# Notebook: an antibody Fv against a bacterial Smr/MutS family protein

The target is a Smr/MutS family protein from Bacteria, and the sequence shown may be a single domain of it. The binder is an antibody Fv, a heavy-chain and a light-chain variable domain. Poses and outcomes alike are computed by a structure prediction model, not measured, and may not reflect real binding. Residues are numbered sequentially along each chain shown, not by an antibody scheme.

Target sequence: MSKGHLQIDARIDLHGRRVADAHQAVHDFLKRAHGEGACVVLIVTGKGGARPGTGSAFSDGEIGILRRQAPLWLADPRLRHVVAAFGEASPTHGGAGALYVRLRRR

Starting design: VH: QVQLQQSGPELVKPGASVKISCKASGYTSTFIHMNWVKQRPGQGLEWIGRILLKNSYINYSEKFKGKATLTADKSSSTAYMHLSSLTSVDSAVYFCARDDPSNYGESGLAYWGQGTSVTVSS VL: DILLTQSPAILSVSPGERVSLSCRASQSVGEYLHWYQQRTNGSPRPLIKYASQLASGIPSRFSGSGSGTDFTLNINSVESEDIADYFCQQGRSPVVTFGAGTKLELK

A model of the two together, with the target as the first chain:
């Protein structure tokens, strides 16, 4: 299927980031990728709850927060001219732990 | 495995120009920045700029605007840097280097070419 | 531009010593601070990514720490092959900058 060959132009991995840092990183990433002509991008948040206490610098709660908060960040009115649509990634690209974001044309 | 192969050494006279190439192999991503970095003998690293191979979107360091011109040929996965009006301060090794594709815009320079020596001699 | 200040400029050591190299940023770069090793006549080699992640193929005697503005590269027990220049690089700003480097040499 053509969607199994979806071209991801750019990606950002929020794994291991504090929520406030991740929020700013997503905002900057989207504006830069949009300005450089990307069409579809991937935001990796992690799934939350998968392996609490694994020695990571972040906890299960933080991963869960990133996964729940990222859609709200994408709906930010300051990003209306950048974000056209977003949704859960395919299992190949991280499933519930990642989001496809379709960017508006420049 | 990503590899970056640069063109060979250049020995040129003041006032001349030179064009250095950097060919990427093992490249499969759609958005790859090729960065250029200058290193004078015994000195540190200076970032010149980067070019996005897919669409030739470019960022320059302010210091190198007017000195360096970046281009790319996406069909051959080759980036080029043209240096104009060469003087002795342009004598250096010039590296190409590629971003880590897993974190767009925030990654380090994961892959480096072998460097191209440019010597400007009167 | 974000200025990166490395210290010391030159560090003379004997094999087996533990060393620490400093990199300070003029404004916060979060964890987007990278370290490179460059041997004489060689290309820079990725050493530490994102302040603390060991790059592929790098021995475990190397480690990095820090976030924000203050960063450290540690070599737990220096070996002769570690004689090189070490550079930090910030990846937060669209304009890339490097520190001036620390030269590690044998006594």
């Amino acid at each position: 299927m053509s969607k199994g060959h979806l071209q991801i132009d750019a990606r950002i991995d929020l794994h291991g980031r504090r929520v406030a840092d991740a929020h700013q990183a997503v905002h900057d990433f989207l504006k830069r990728a949009h300005g450089e002509g990307a069409c579809v991008v991937l935001i990796v948040t992690g799934k939350g709850g998968a392996r609490p206490g694994t020695g990571s610098a972040f906890s299960d709660g933080e991963i869960g927060i990133l996964r729940r908060q990222a859609p709200l960040w994408l709906a930010d009115p300051r990003l209306r001219h950048v974000v056209a649509a977003f949704g859960e990634a395919s299992p190949t690209h991280g499933g519930a732990g990642a989001l496809y974001v379709r960017l508006r044309r420049r | 495995q990503v590899q970056l192969q640069q063109s060979g050494p250049e020995l040129v006279k003041p006032g001349a120009s030179v064009k250095i190439s950097c060919k990427a192999s093992g490249y499969t991503s759609t958005f790859i920045h090729m960065n250029w970095v200058k290193q004078r003998p015994g000195q540190g690293l200076e970032w010149i700029g980067r070019i996005l191979l897919k669409n030739s979107y470019i960022n320059y360091s302010e210091k190198f605007k007017g000195k360096a011109t970046l281009t790319a040929d996406k069909s051959s996965s080759t980036a080029y840097m043209h240096l104009s009006s060469l003087t002795s301060v342009d004598s250096a090794v010039y590296f190409c280097a590629r971003d880590d594709p897993s974190n767009y815009g925030e990654s380090g320079l994961a892959y480096w070419g072998q460097g191209t020596s440019v010597t400007v001699s009167s | 531009d974000i200025l990166l200040t490395q210290s010391p400029a030159i560090l003379s050591v004997s094999p087996g010593e533990r060393v620490s190299l400093s990199c300070r940023a003029s404004q916060s770069v979060g964890e987007y601070l990278h370290w490179y090793q460059q041997r004489t006549n060689g290309s820079p080699r990725p050493l530490i990514k994102y302040a603390s992640q060991l790059a592929s193929g790098i021995p475990s005697r190397f480690s990095g720490s820090g976030s924000g503005t203050d960063f450290t590269l540690n070599i737990n027990s220096v070996e002769s092959e570690d004689i090189a220049d070490y550079f930090c690089q910030q990846g937060r700003s669209p304009v890339v900058t490097f520190g001036a480097g620390t030269k590690l040499e044998l006594k």

In the predicted starting pose, the heavy chain covers most of the site. Its Y104 sits among the target's A10, F29, R32 and A33, hydrogen-bonds to E36, and pairs backbone to backbone with strand residue R11. Heavy-chain H33 also hydrogen-bonds to target E36, N55 reaches that residue's backbone, and Y57 rests against it. Heavy-chain F31 lies against target D9, G37 and A38, while K54 forms a salt bridge with D9. Heavy-chain N103 and E106 both engage target R17. On the light chain, Y32 contacts target R17 and R92 forms a salt bridge with D28. One awkward spot is heavy-chain R50, which lies near the target's R32, a like charge.

## Trial 1: heavy-chain Y57H

The heavy-chain Y57H replacement seems to do nothing much, by prediction, so the current lead stays the starting design. Y57, in CDR-H2, packs against target E36. H57 keeps that packing and adds a hydrogen bond to the same residue. The likely reason for the small effect is that one polar aromatic ring replaces another.

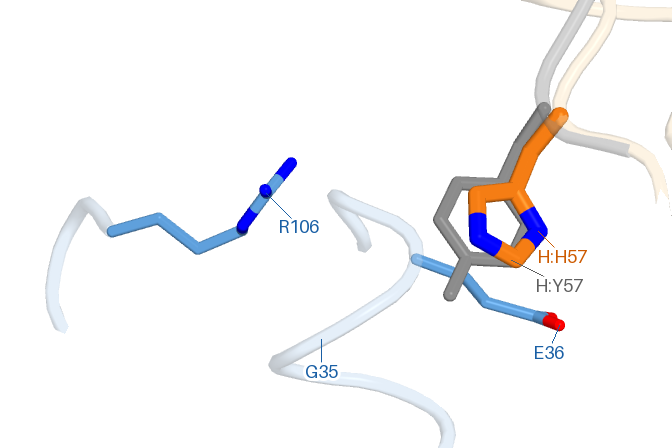
Close-up of heavy-chain Y57H near target G35, E36 and R106, with the old side chain gray, the new one orange and the target's residues blue. Here and below, any dashes link polar atoms that lie close in one sampled model; the description keeps to bonds found in a majority of the models.

## Trial 2: heavy-chain T30P, F31Y and Y57F

In the event of heavy-chain T30P, F31Y and Y57F together, affinity for the target will probably decrease, and the current lead is kept. T30 makes only slight contact with target I8 and D9, and P30 loses it. Y31 keeps the packing of F31 on D9, G37 and A38 and adds a hydrogen bond to the backbone of G37. F57 still packs on E36. The contacts do not explain the loss well, and the trial cannot say which replacement is responsible.

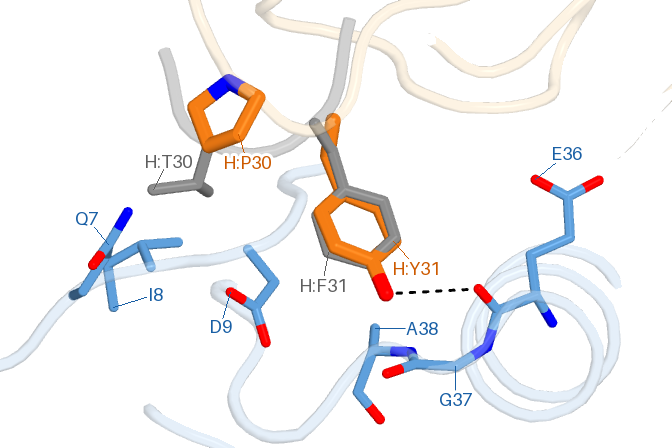
Close-up of heavy-chain T30P and F31Y near target Q7, I8, D9, E36, G37 and A38.

## Trial 3: heavy-chain G105K

Following heavy-chain G105K, the target will be bound worse than by the current lead, according to the model, so the replacement is dropped. G105, in CDR-H3, offers a backbone hydrogen bond to target R32. K105 gives that up and places its own positive charge near R32, though it also gains a salt bridge with E36. Repulsion between like charges probably outweighs the new attraction. Elsewhere, N103 loses its hydrogen bond to target R17.

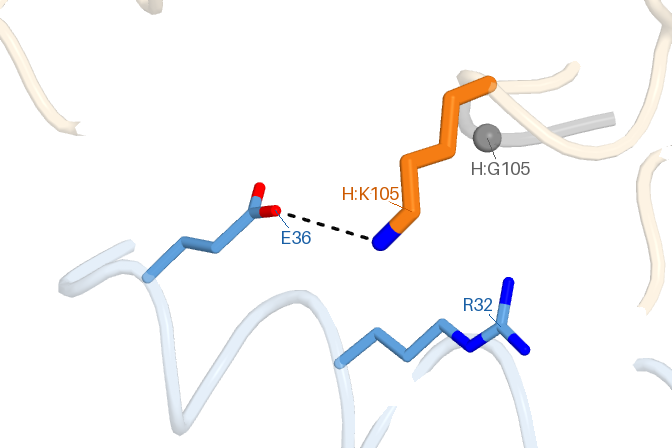
Close-up of heavy-chain G105K near target R32 and E36.

## Trial 4: heavy-chain H33L

Entry for heavy-chain H33L: relative to the current lead, predicted binding deteriorates sharply, and the lead is unchanged. H33, in CDR-H1, hydrogen-bonds to target E36. With L33 the model settles on no trustworthy arrangement, so the new contacts cannot be read. A plausible reason is that leucine, being nonpolar, cannot replace a hydrogen bond to an acidic residue.

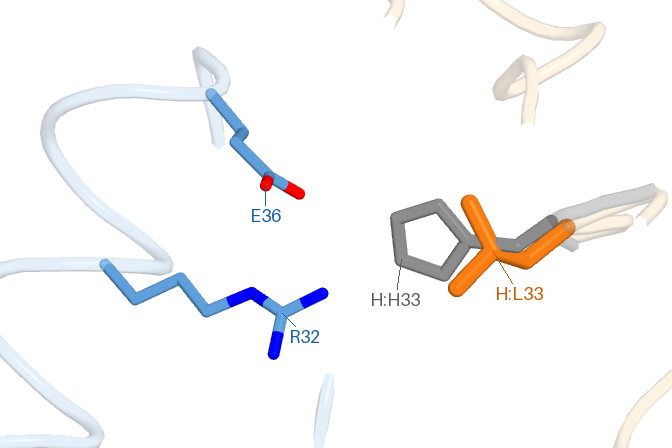
Close-up of heavy-chain H33L, with the variant laid onto the earlier design's pose, near target R32 and E36.

## Trial 5: light-chain R92S

The interaction between the target and the light-chain R92S variant suffers, in the model's view, and the current lead stands. R92, in CDR-L3, forms a salt bridge with target D28. S92 is short and uncharged, and does no more than graze target R32. Losing the positive charge opposite D28 is the likeliest cause. Heavy-chain N103 also loses its hydrogen bond to target R17.

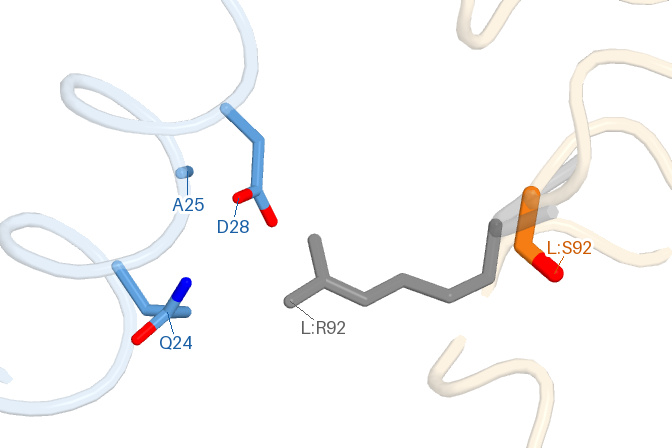
Close-up of light-chain R92S near target Q24, A25 and D28.

## Trial 6: heavy-chain S102Y

With heavy-chain S102Y, this binder is expected to grip the target about the same, and the current lead is retained. S102, in CDR-H3, lies lightly along target R11, I12 and D13. Y102 packs on R11, and a few hydrogen bonds appear elsewhere, including one from heavy-chain S107 to target R32. The contacts look richer, yet nothing in them explains why the prediction stays level.

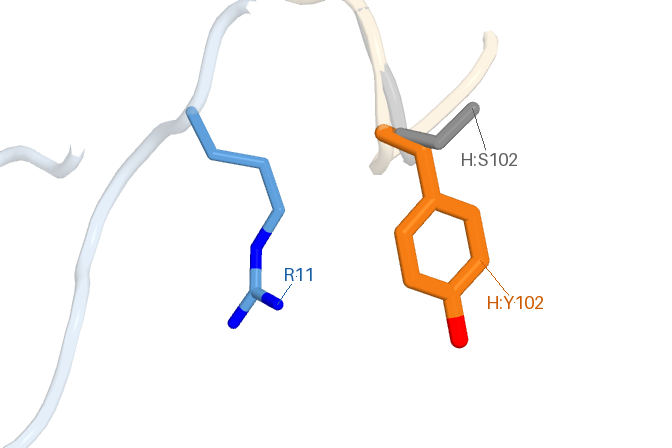
Close-up of heavy-chain S102Y near target R11.

## Trial 7: light-chain E31S

The light-chain E31S replacement seems to help, by prediction, and the variant becomes the current lead. E31, in CDR-L1, brushes target G16, while S31 brushes D21. Neither side chain does much directly. Nearby, light-chain Y32 now hydrogen-bonds to target D28 and Y50 packs on R17. Removing a negative charge from the neighborhood of acidic D21 and D28 may be what eases the fit.

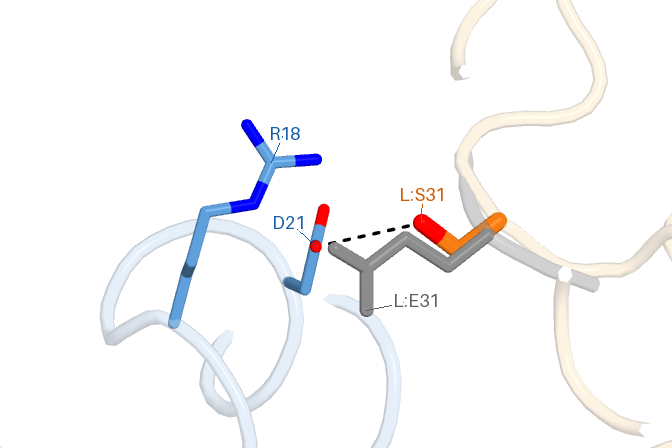
Close-up of light-chain E31S, with the old binder laid onto the new pose, near target R18 and D21.

## Trial 8: light-chain Y32D

In the event of light-chain Y32D, affinity for the target will probably decrease by a large margin, so the lead with S31 remains. Y32 hydrogen-bonds to target D28. D32 turns to a salt bridge with target R17 instead, while heavy-chain E106 loses its own salt bridge with that arginine. The likely trouble is that an acidic side chain suits D28 poorly and merely takes over a partner already in use.

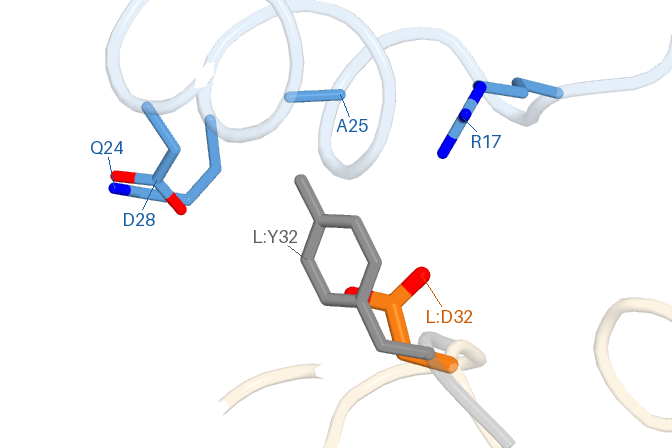
Close-up of light-chain Y32D near target R17, Q24, A25 and D28.

## Trial 9: heavy-chain S107Y

Following heavy-chain S107Y, the target will be bound better than by the current lead, the model predicts, and Y107 is carried forward. S107, in CDR-H3, hydrogen-bonds to target R32. Y107 exchanges that bond for packing against the same residue. A broad aromatic ring generally sits well against an arginine side chain, which may account for the gain.

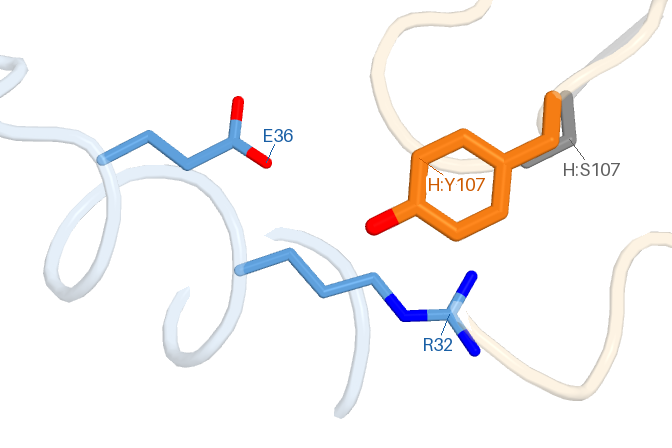
Close-up of heavy-chain S107Y near target R32 and E36.

## Trial 10: heavy-chain S102N

Entry for heavy-chain S102N: relative to the current lead, predicted binding persists unchanged, and the lead keeps S102. In this lead, S102 pairs backbone to backbone with target D13. N102 preserves that pairing and adds a hydrogen bond to R11. The main link here probably depends on the backbone, so the side chain has little influence.

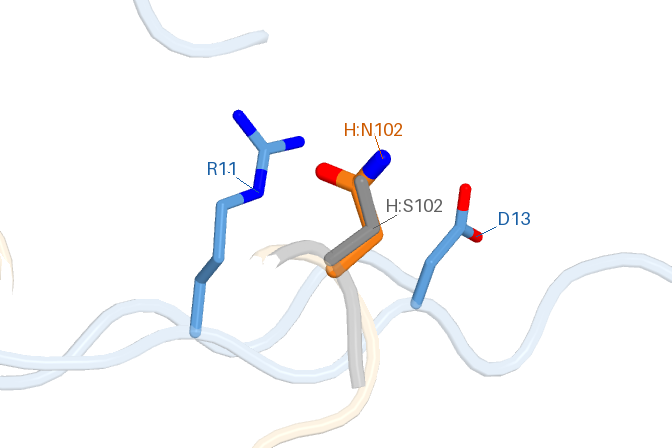
Close-up of heavy-chain S102N near target R11 and D13.

## Trial 11: heavy-chain A110I

The interaction between the target and the heavy-chain A110I variant suffers badly, by prediction, and the current lead is kept. Neither A110 nor I110 steadily touches the target. The damage shows elsewhere: heavy-chain N103 loses its hydrogen bond to the backbone of target D13, and E106 loses its salt bridge with R17. The bulkier isoleucine may disturb the CDR-H3 loop from within the antibody.

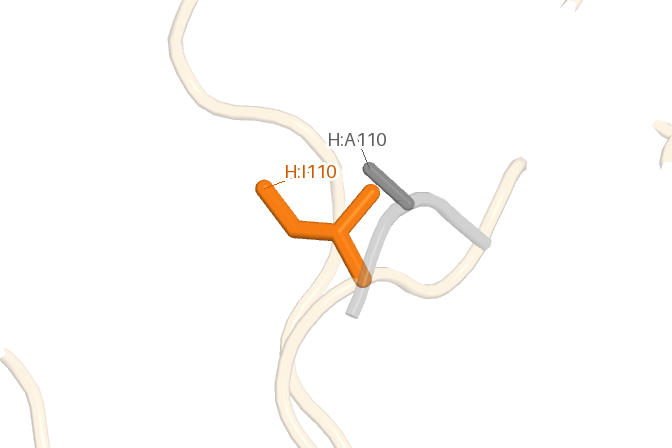
Close-up of heavy-chain A110I, with no target residue close enough to be drawn.

## Trial 12: light-chain S31I

With light-chain S31I, this binder is expected to grip the target worse, and S31 stays in the lead. S31 lightly touches target D21, whereas I31 makes no steady contact. Light-chain Y50 also loses its hydrogen bond to the backbone of D21. A bulky, nonpolar side chain is probably a poor neighbor for this acidic part of the target.

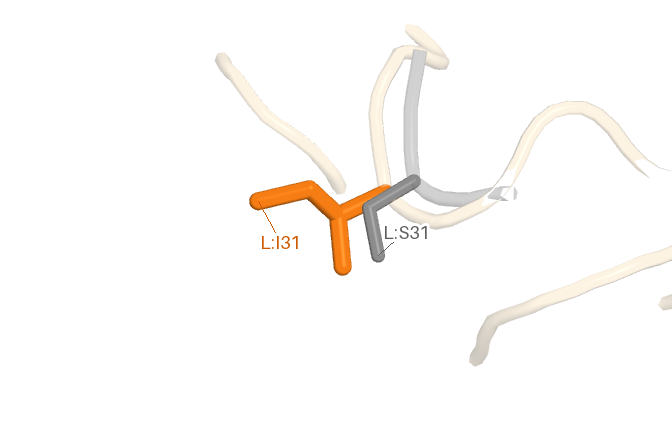
Close-up of light-chain S31I, with the old binder laid onto the new pose and no target residue close enough to be drawn.

## Trial 13: heavy-chain S102T, N103Y and Y107I

The heavy-chain S102T, N103Y and Y107I replacements together seem to hurt, with a large predicted loss, and the current lead survives. T102 loses the backbone pairing with target D13. Y103 packs on R17 but gives up the hydrogen bond that N103 makes to D13's backbone. I107 still packs on R32, without an aromatic ring. Loosened contact with D13 is a reasonable suspect, but the three changes cannot be separated.

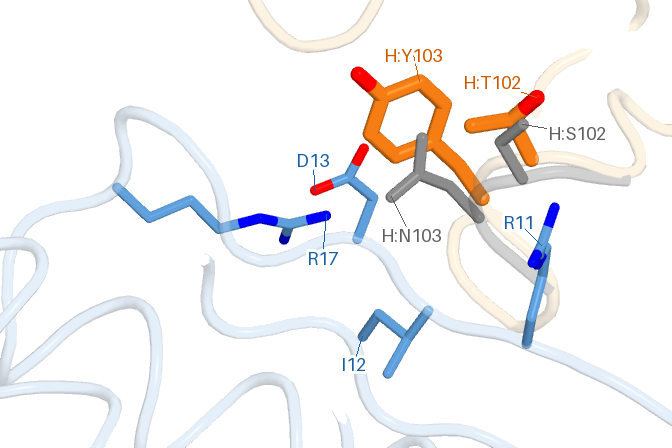
Close-up of heavy-chain S102T and N103Y near target R11, I12, D13 and R17.

## Trial 14: heavy-chain N103H and G105D, light-chain Q53N

In the event of heavy-chain N103H and G105D with light-chain Q53N, affinity for the target will probably decrease, and the lead is unchanged. H103 loses the hydrogen bond to D13's backbone and only skims R11. D105 forms a salt bridge with target R17, but heavy-chain E106 loses its own. N53 drops the slight contact Q53 makes with H15 and R17. The exchange of one acidic partner for another may bring no net gain, though no single replacement can be blamed.

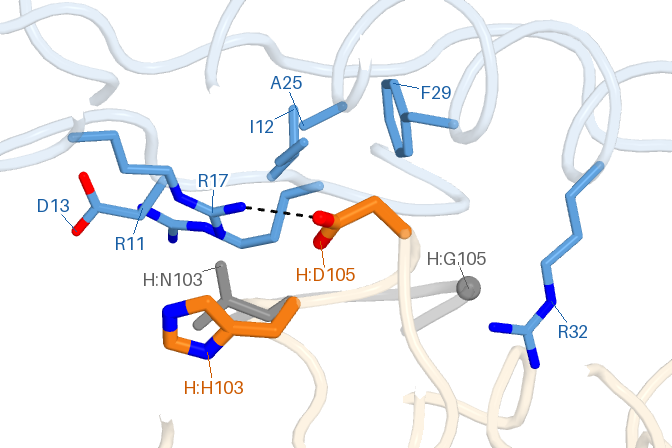
Close-up of heavy-chain N103H and G105D near target R11, I12, D13, R17, A25, F29 and R32.

## Trial 15: heavy-chain S102N and G108A, light-chain G30Y

Following heavy-chain S102N and G108A with light-chain G30Y, the target will be bound better than by the current lead, the model predicts, and all three are carried forward. N102 keeps the backbone pairing with target D13, and A108, like G108, has no steady contact. Y30 packs on target Q24, where G30 touches nothing. That added surface may contribute. S102N alone made no difference in trial 10, but G108A and G30Y are never tested apart.

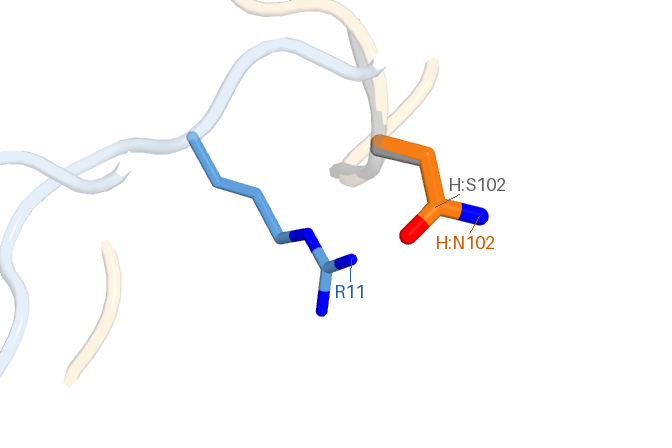
Close-up of heavy-chain S102N near target R11.

## Trial 16: heavy-chain S29W, L52Y and Y104I

Entry for heavy-chain S29W, L52Y and Y104I: relative to the current lead, predicted binding deteriorates sharply, and the lead stands. W29 makes no steady contact. Y52 gains packing on target E36 and a hydrogen bond to D9's backbone. I104 keeps the backbone pairing with R11 but loses the packing on A10, F29 and A33 and the hydrogen bond to E36. Losing the tyrosine's ring and hydroxyl is a likely contributor, though the trial does not isolate it.

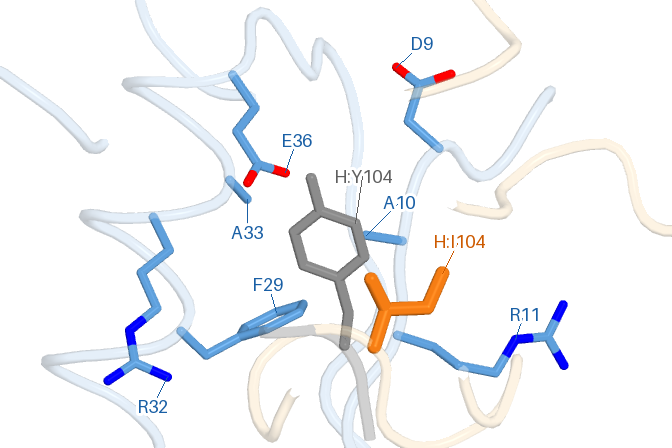
Close-up of heavy-chain Y104I near target D9, A10, R11, F29, R32, A33 and E36.

## Final design

The overall best is the variant from trial 15. It carries light-chain E31S and G30Y and heavy-chain S107Y, S102N and G108A, and is predicted to bind far better than the starting design.

Final design: VH: QVQLQQSGPELVKPGASVKISCKASGYTSTFIHMNWVKQRPGQGLEWIGRILLKNSYINYSEKFKGKATLTADKSSSTAYMHLSSLTSVDSAVYFCARDDPNNYGEYALAYWGQGTSVTVSS VL: DILLTQSPAILSVSPGERVSLSCRASQSVYSYLHWYQQRTNGSPRPLIKYASQLASGIPSRFSGSGSGTDFTLNINSVESEDIADYFCQQGRSPVVTFGAGTKLELK

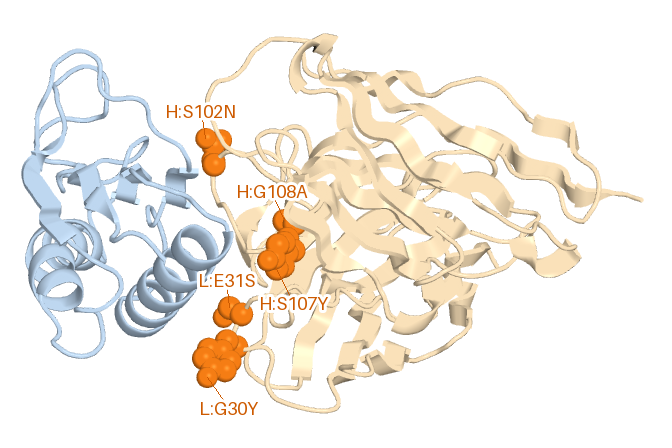
The whole final complex, with the target pale blue, the binder pale orange, and the side chains that differ from the start shown as orange spheres.

## What this target wants from a binder

The predictions favor a heavy chain that meets target E36 with polar groups. H33 is the clearest case, since leucine there is strongly disfavored. Position 57 accepts tyrosine or histidine equally well. An aromatic, hydroxyl-bearing Y104 appears to fill the pocket around A10, F29 and A33, although its loss is seen only alongside other changes.

Along target R11 to D13, the backbone of CDR-H3 matters. Position 102 tolerates serine, asparagine or tyrosine. N103 looks worth keeping for its bond to D13's backbone, but it too is changed only in combinations. Against target R32, tyrosine at position 107 is favored over serine. G105 is best left alone: lysine there is predicted to hurt, and aspartate does no better within a group of changes.

The light chain faces acidic D21 and D28. It wants a positive charge at R92, a tyrosine rather than an acid at Y32, and a small polar residue at position 31, where serine is preferred to both glutamate and isoleucine. Tyrosine at position 30 is promising but unproven on its own.

Things to avoid are added positive charge beside target R32, new acids that compete with E106 for target R17, and bulk at heavy-chain A110, which can do harm without touching the target at all.